# Designing a minibinder against a DUF779 domain-containing protein

Target: MDTATDTALQAASDAAANRPDQSGIVPRVLATPAALELIAALRADHGALLFHQSGGCCDGSSPMCYPVGDFIVGDRDVHMGEIGGAPFYMSPSQFDYWKHTQLIIDVVPGRGGMFSLENGRDVRFLTRSRLFADEELDRLAPVGEGPAT

Starting binder: QYYSEKEAEKLFEKMSKEVPSLEYFKENYEEIREKLKKLLEKNGYLGLTDEEMDEFMFHFKDWLKRVKFR

Predicted starting complex, target first:
């Protein structure tokens, strides 16, 4: 992780208010205010949303935003939490890669993955991350398996 | 502009009848790619770049893993 990436990560982390909640539980996924604004706009246009972290086609790992009902969440997919009221999932192999980091979903200029709902708005969702501190590891939010019930 | 996953999945299901396993997908990637491209073109997906076509193949393989061969 280079110095420019560290600065962007720190800004996104500050904007996302990534502190533990009042119970001391550390969330695994957060969103910046820009991401929350885009999520709200997409929800207004498309109804209920979900996120699925892509495994790296075409520019590496990107969060994909789908309308609920369009994307079939796998039985073994990991439920990481919610951002902007939308559940956030990833495959088991993606979880093995990301599990020691807090994901901070941001919005930057560009084009998202071909099925991601933000396409056509000249912006895309971007996954930034930070390693959890050692003292956070015992307080991480639990994950779920498969679609939320 | 985004593409609908739900509409693409109808074509993935149709194409999946030609793909008996993930091993067959790997071994016959280019043949499957050309067949999927033709199916997409017949269904209004015009002017697909090689990058877009590779992205469709990625999502088709992912759908096979999640739905057909789960």
């Amino acid at each position: 992780m280079d110095t420019a990436t560290d600065t962007a990560l720190q800004a996104a982390s500050d904007a996302a208010a990534n502190r533990p909640d009042q119970s001391g539980i550390v969330p695994r996924v957060l969103a910046t205010p820009a991401a929350l604004e885009l999520i709200a706009a997409l929800r207004a246009d498309h109804g209920a949303l979900l996120f699925h972290q892509s495994g790296g086609c075409c520019d590496g790992s990107s969060p994909m935003c789908y309308p609920v009902g369009d994307f079939i969440v796998g039985d073994r997919d990991v439920h990481m939490g919610e951002i902007g009221g939308a559940p956030f999932y990833m495959s088991p192999s993606q979880f093995d890669y990301w599990k020691h980091t807090q994901l901070i979903i941001d919005v930057v200029p560009g084009r998202g993955g071909m099925f991601s709902l933000e396409n056509g708005r000249d912006v895309r969702f971007l996954t930034r991350s930070r390693l959890f501190a050692d003292e956070e590891l015992d307080r991480l939010a639990p994950v779920g398996e498969g679609p939320a019930t | 502009q985004y593409y609908s996953e739900k509409e693409a999945e109808k074509l993935f299901e149709k194409m999946s009848k030609e793909v008996p396993s993930l091993e067959y997908f790997k071994e016959n990637y280019e043949e499957i790619r050309e067949k999927l491209k033709k199916l997409l073109e017949k269904n209004g997906y015009l002017g697909l770049t090689d990058e877009e076509m590779d992205e469709f193949m990625f999502h088709f393989k992912d759908w096979l893993k999640r739905v057909k061969f789960r």

All structures and binding outcomes here come from computation, not experiment.

## Tyr2Phe/Phe12Val

What happens when the binder's N-terminal loop loses a hydroxyl and helix 1 loses a ring?

The predicted effect is strongly negative. Tyr2 lay against target His46 and Leu117, and Phe12 against target Phe115. The variant cannot be placed reliably, and neither mutation can be singled out.

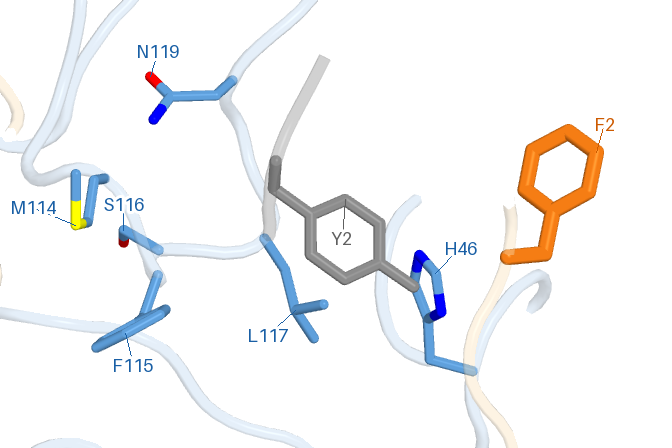
Tyr2Phe overlaid on the earlier pose near target His46 and Leu117, with the old side chain gray, the new orange and target residues blue. These views use one predicted model apiece and draw its polar contacts as dashes; a bond that most other predictions lack is treated as absent in the text.

## Glu52Arg/Glu55Arg

How does reversing two charges in helix 3 turn out?

Its predicted effect is strongly negative. Both glutamates touched target Met114, and Glu55 formed a salt bridge with target Arg111. Repulsion from that arginine is plausible, but the variant's pose is too uncertain to tell.

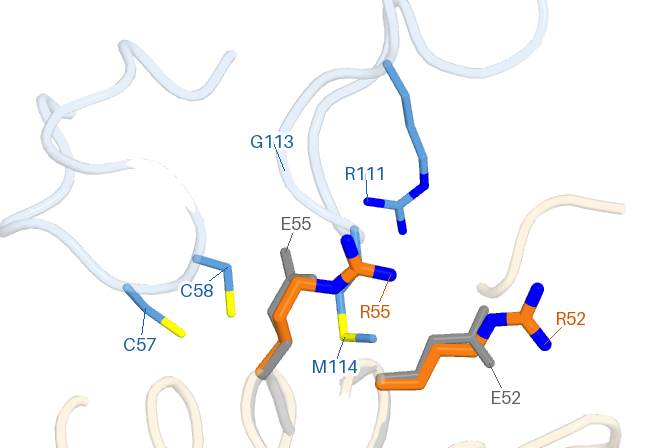
Glu52Arg/Glu55Arg overlaid on the earlier pose near target Arg111 and Met114.

## Glu5Tyr

What does an aromatic ring do early in helix 1?

The predicted effect is positive, making this the running best. Tyr5 keeps the glutamate's contacts with target Tyr66 and Phe115 and adds Asp70 and Phe71. A ring probably suits this aromatic patch better than a carboxylate.

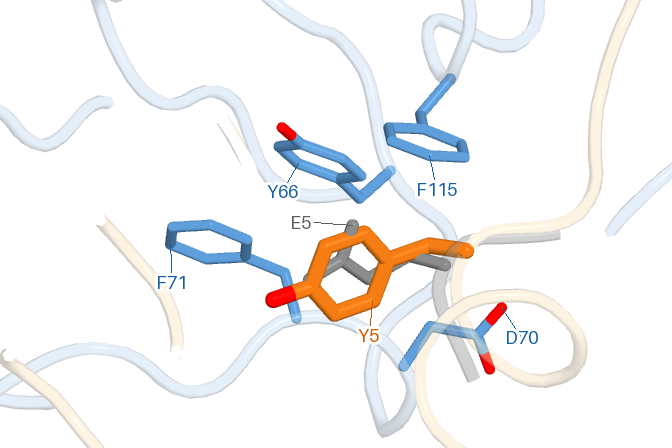
Glu5Tyr with target Tyr66, Asp70, Phe71 and Phe115.

## Tyr2Arg/Asp62Glu

What follows from a positive charge in the N-terminal loop and a longer acid in helix 3?

This pair has a positive predicted effect and is carried forward. Tyr2 rested on target Leu117, whereas Arg2 extends along Phe115, Ser116, Leu117 and Asn119. Position 62 loses a faint contact with target Phe71. Arginine's reach may help, though the mutations are not separated.

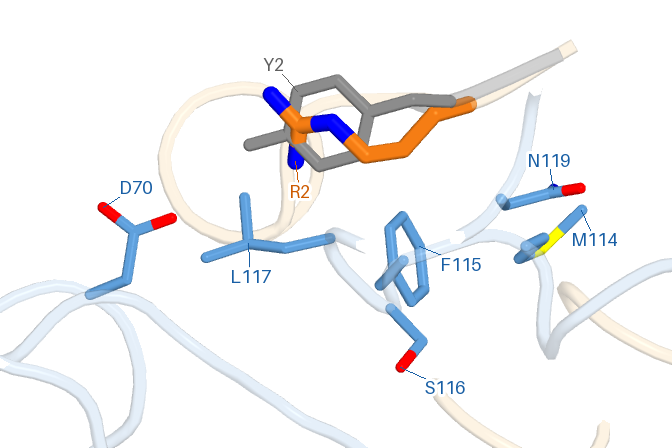
Tyr2Arg with target Phe115, Ser116, Leu117 and Asn119.

## Arg66Gln

How does a neutral amide fare late in helix 3?

The predicted effect is large and negative. Arg66 lay against target Phe71 and hydrogen-bonded to the Ile72 backbone; Gln66 only rests against Ile72 and Gly74. Binder Tyr5 and His59 also lose contacts with target Tyr66 and Met114, respectively, suggesting a wider shift.

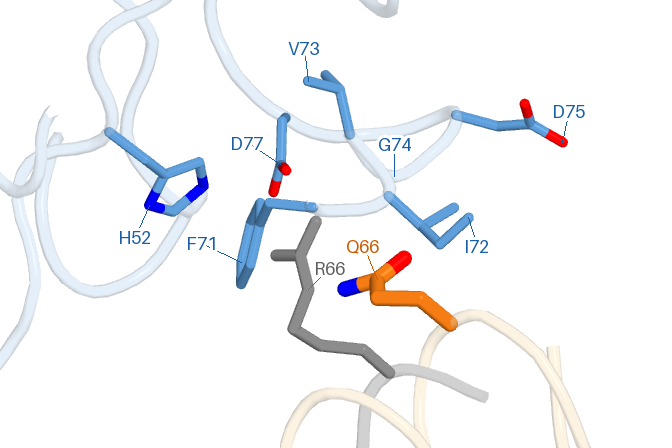
Arg66Gln with target Phe71, Ile72 and Gly74.

## Tyr5Glu

What if glutamate returns to position 5?

The reversal has a strongly negative predicted effect. Glu5 still reaches target Tyr66, Phe71 and Phe115 but loses Asp70. It probably covers these rings less well and may be repelled by the aspartate.

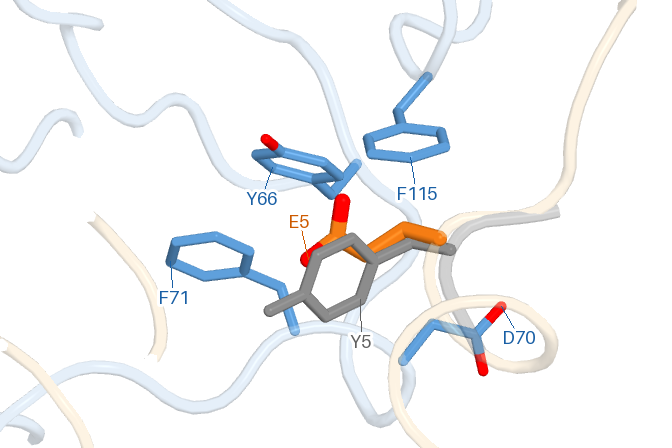
Tyr5Glu with target Tyr66, Asp70, Phe71 and Phe115.

## Arg2Met/Phe12Tyr

What comes of an uncharged position 2 and a hydroxyl on ring 12?

Together they have a strongly negative predicted effect. Met2 merely grazes target Leu117 and Asn119, while Tyr12 brushes target Phe115 as before. Binder Tyr3 loses its backbone hydrogen bond to target Met114. The loop appears to loosen, but either mutation could be responsible.

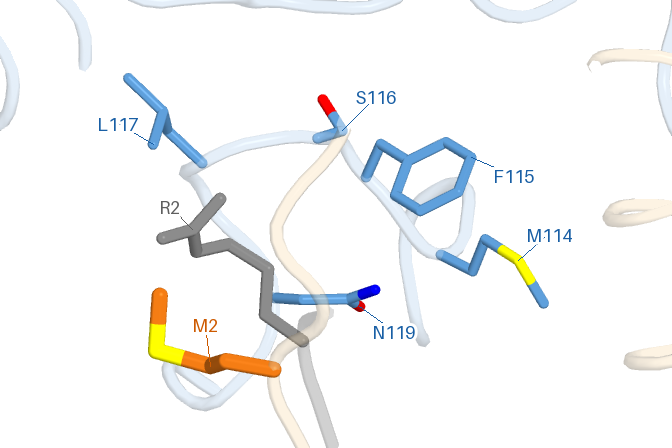
Arg2Met with target Phe115, Leu117 and Asn119.

## Gln1Tyr/Lys6Met

How do more hydrophobic residues fare at the N-terminus and in helix 1?

The predicted effect is negative. Met6 gains packing and a backbone hydrogen bond with target Asp70, which Lys6 scarcely reached. However, Tyr1 loses Gln1's backbone hydrogen bond to target Asn119, which may offset that gain.

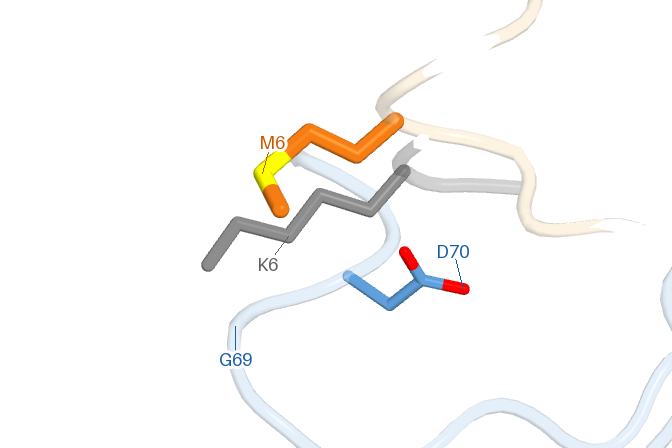
Lys6Met with target Gly69 and Asp70.

## Phe58Leu

Does removing this ring from helix 3 matter?

The predicted effect is neutral, and Phe58 stays. It lies against target Gly55 and Gly56, whereas leucine only skims Ser54, Gly56 and Cys57. Close packing on this loop seems to contribute little.

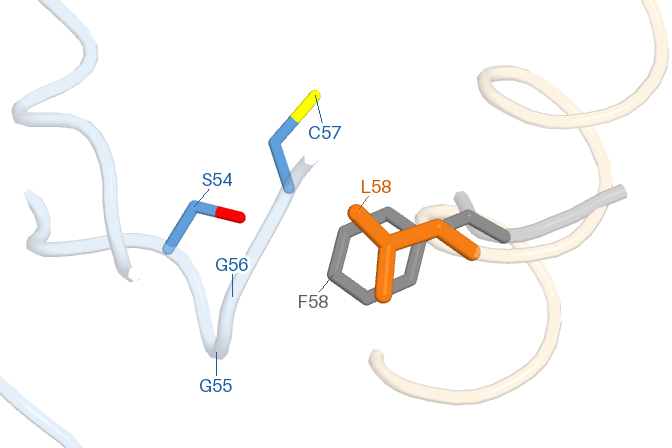
Phe58Leu with the target loop from Ser54 to Cys57.

## Phe56Tyr

What does a hydroxyl do on this helix 3 ring?

Its predicted effect is negative. Both rings contact target Met114 and Phe115, but binder Gln1 loses its bond to target Asn119, and binder Arg2 leaves target Ser116 and Leu117. The polar group may fit this hydrophobic spot poorly, displacing the N-terminal loop.

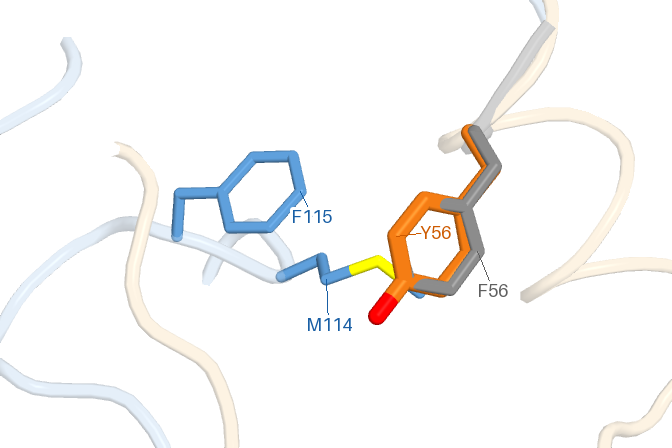
Phe56Tyr with target Met114 and Phe115.

## Glu52Asp/Arg66Leu

What happens with a shorter acid and a leucine in helix 3?

The predicted effect is negligible, so neither is kept. Asp52 has less contact with target Met114. Leu66 gives up target Phe71 and Ile72 and just brushes Ser91. Arginine's contacts therefore look dispensable here, and their loss alone does not explain the glutamine result.

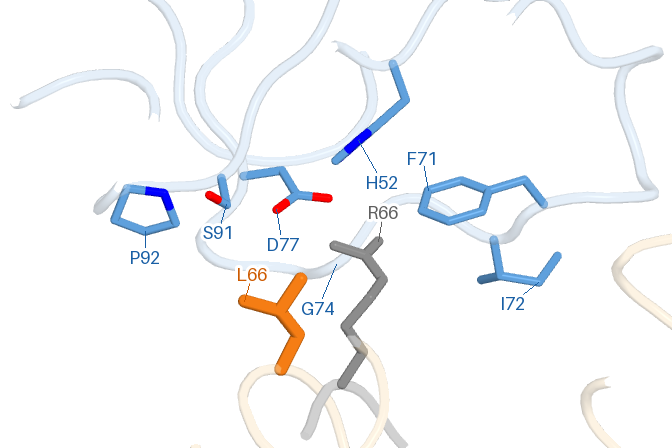
Arg66Leu with target Phe71, Ile72 and Ser91.

## Glu9Asp/Phe12Met

How does helix 1 respond to a shorter acid and a flexible replacement for its ring?

A strongly negative effect is predicted, with no dependable pose. Glu9 only grazed target Asp70 and Ile72, and Phe12 target Phe115, so contacts explain little. Aspartate's poor helix propensity or altered packing within the binder might contribute.

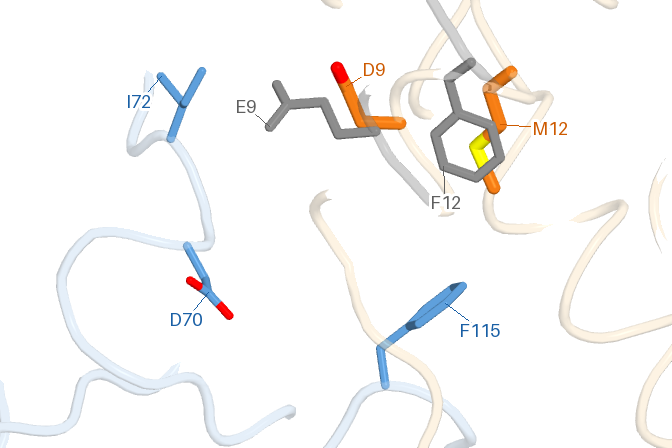
Glu9Asp/Phe12Met with target Asp70, Ile72 and Phe115.

## Tyr3Ile/Glu55Leu

What do aliphatic residues do at these loop and helix 3 positions?

Their predicted effect is neutral, and the running best stands. Ile3 preserves packing on target Met114 and Phe115 and the backbone hydrogen bond to Met114. Leu55 trades its bonds to target Arg111 and Met114 for contact with Met64. Binder Glu52 takes over the Arg111 salt bridge, perhaps compensating.

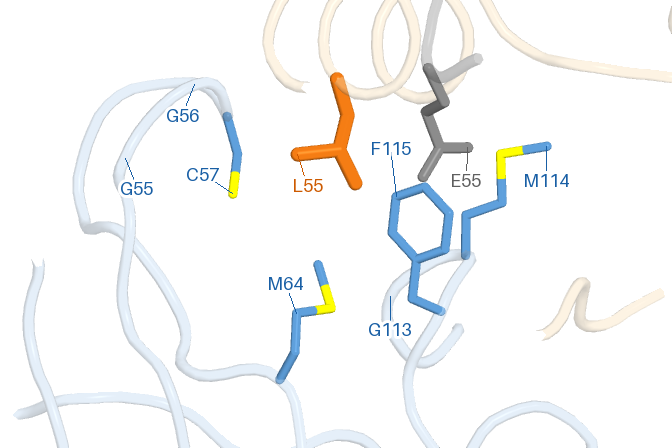
Glu55Leu with target Met64, Met114 and Phe115.

## Glu55Gln

What if position 55 keeps its shape but loses its charge?

The predicted effect is negative. Gln55 touches target Cys58 and Met114 but lacks the Arg111 salt bridge and the hydrogen bond to Met114's backbone. Unlike in the leucine variant, no replacement bridge appears, which may explain the difference.

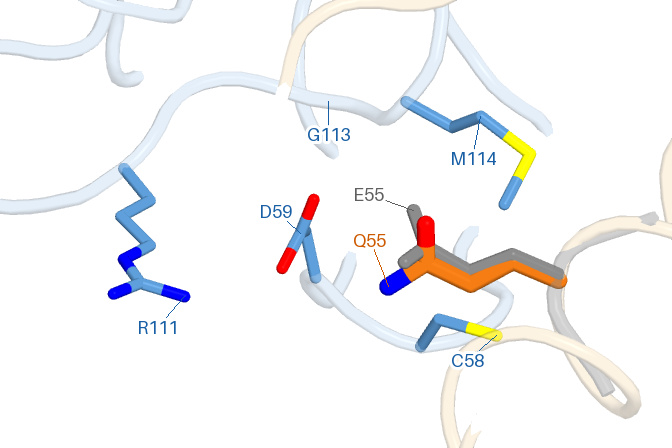
Glu55Gln with target Cys58, Arg111 and Met114.

## Val67Glu

What does an acid do near the end of helix 3?

It has a positive predicted effect and joins the running best. Neither residue contacts the target consistently, while binder Arg2 exchanges target Ser116 for Pro67. The contacts offer no clear explanation; glutamate may simply suit an exposed helical position better.

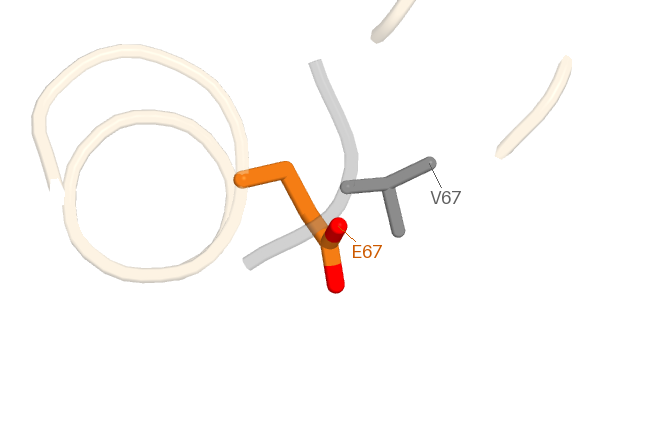
Val67Glu, with no target residue close enough to draw.

## Tyr5Asn/His59Trp

How does a smaller residue in helix 1 combine with a larger one in helix 3?

The predicted effect is strongly negative, and no reliable pose emerges. Tyr5 covered the target's aromatic patch, and binder His59 sat against target Met64, Met114 and Phe115. Asparagine may cover too little, tryptophan may crowd its site, or both.

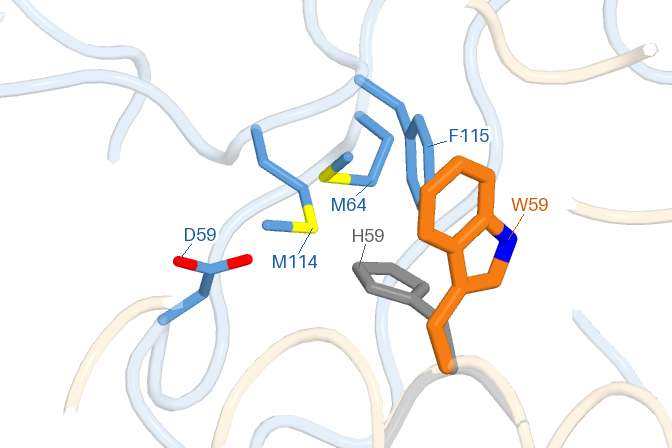
His59Trp overlaid on the earlier pose near target Met64, Met114 and Phe115.

## Glu55Arg/Phe58Tyr

What results from a charge reversal and an added hydroxyl in helix 3?

This variant has a negative predicted effect. Arg55 pairs with target Asp59 but forfeits the bonds to Arg111 and Met114's backbone. Tyr58 hydrogen-bonds to the target Gly55 backbone, and binder Arg70 loses its salt bridge to target Asp75. The new bonds apparently fall short of replacing the old.

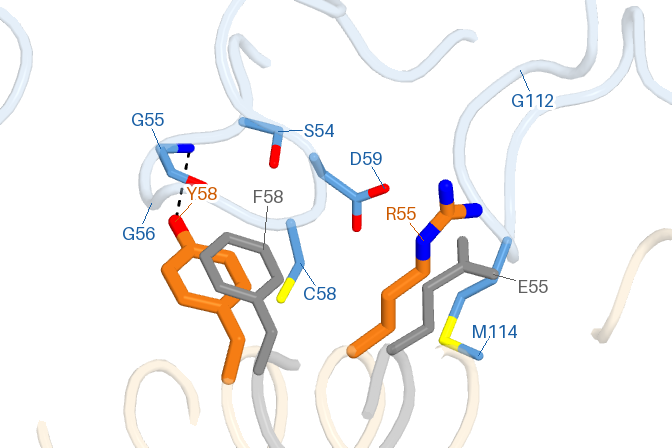
Glu55Arg/Phe58Tyr with target Gly55, Asp59 and Met114.

## Lys6Tyr

How does a ring fare at position 6 of helix 1?

The predicted effect is neutral, so Lys6 remains. Both residues touch target Asp70 and form a backbone hydrogen bond with it, an interaction that probably depends little on the side chain.

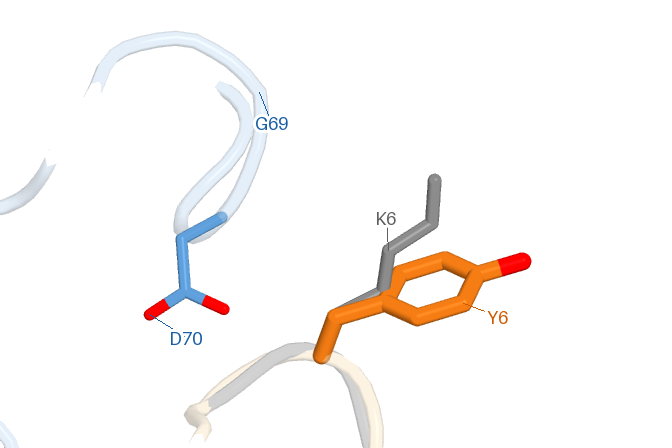
Lys6Tyr with target Gly69 and Asp70.

## Glu52Leu/Lys65Glu

What happens when helix 3 loses one acid and gains another?

The predicted effect is positive, and both mutations are kept. Leu52 touches target Met114 more lightly than glutamate did, and position 65 has no lasting target contact before or after. Binder Phe12 settles onto target Phe115, and binder Glu62 bonds to the target Gly55 backbone, though binder Arg70 loses target Asp75. The benefit may be indirect and cannot be assigned to either mutation.

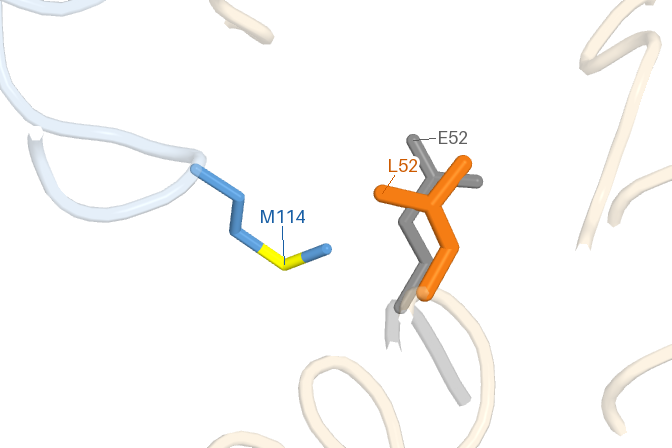
Glu52Leu with target Met114.

## The design as a whole

The overall best carries Tyr2Arg/Glu5Tyr/Glu52Leu/Asp62Glu/Lys65Glu/Val67Glu. It has a confidently modelled interface and a large predicted advantage over the start.

Final binder: QRYSYKEAEKLFEKMSKEVPSLEYFKENYEEIREKLKKLLEKNGYLGLTDELMDEFMFHFKEWLEREKFR

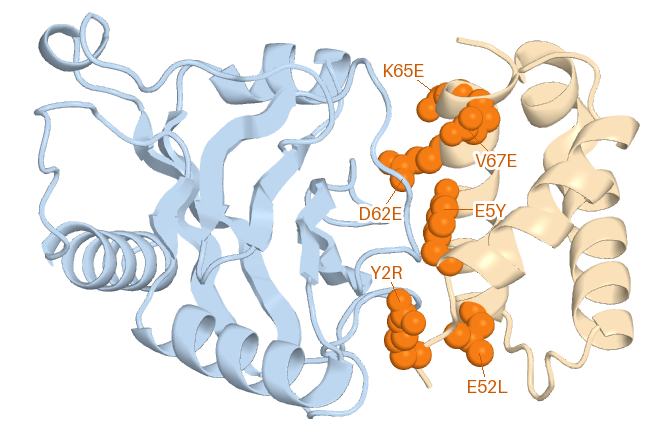
The final complex, with the target pale blue, the binder pale orange and side chains that differ from the start as orange spheres.

## What this target wants

The predictions favor hydrophobic coverage of target Met114 and Phe115, supplied by binder Tyr3, Tyr5, Ala8, Phe12, Phe56 and His59. The clearest preference is for tyrosine over glutamate at position 5, facing the target's aromatic patch. Position 56 prefers phenylalanine to tyrosine. Phe12 and His59 are prudent to keep, although they were only changed alongside other residues.

Around this core, the predictions favor a long, positive side chain at binder position 2, where arginine ultimately pairs with target Asp70, and an acid facing target Arg111, normally binder Glu55. Glutamate is also favored at position 67, away from the interface. Positions 3, 6 and 58 appear more tolerant.

They argue against small polar or acidic residues at binder position 5, glutamine at 66, and glutamine or arginine at 55.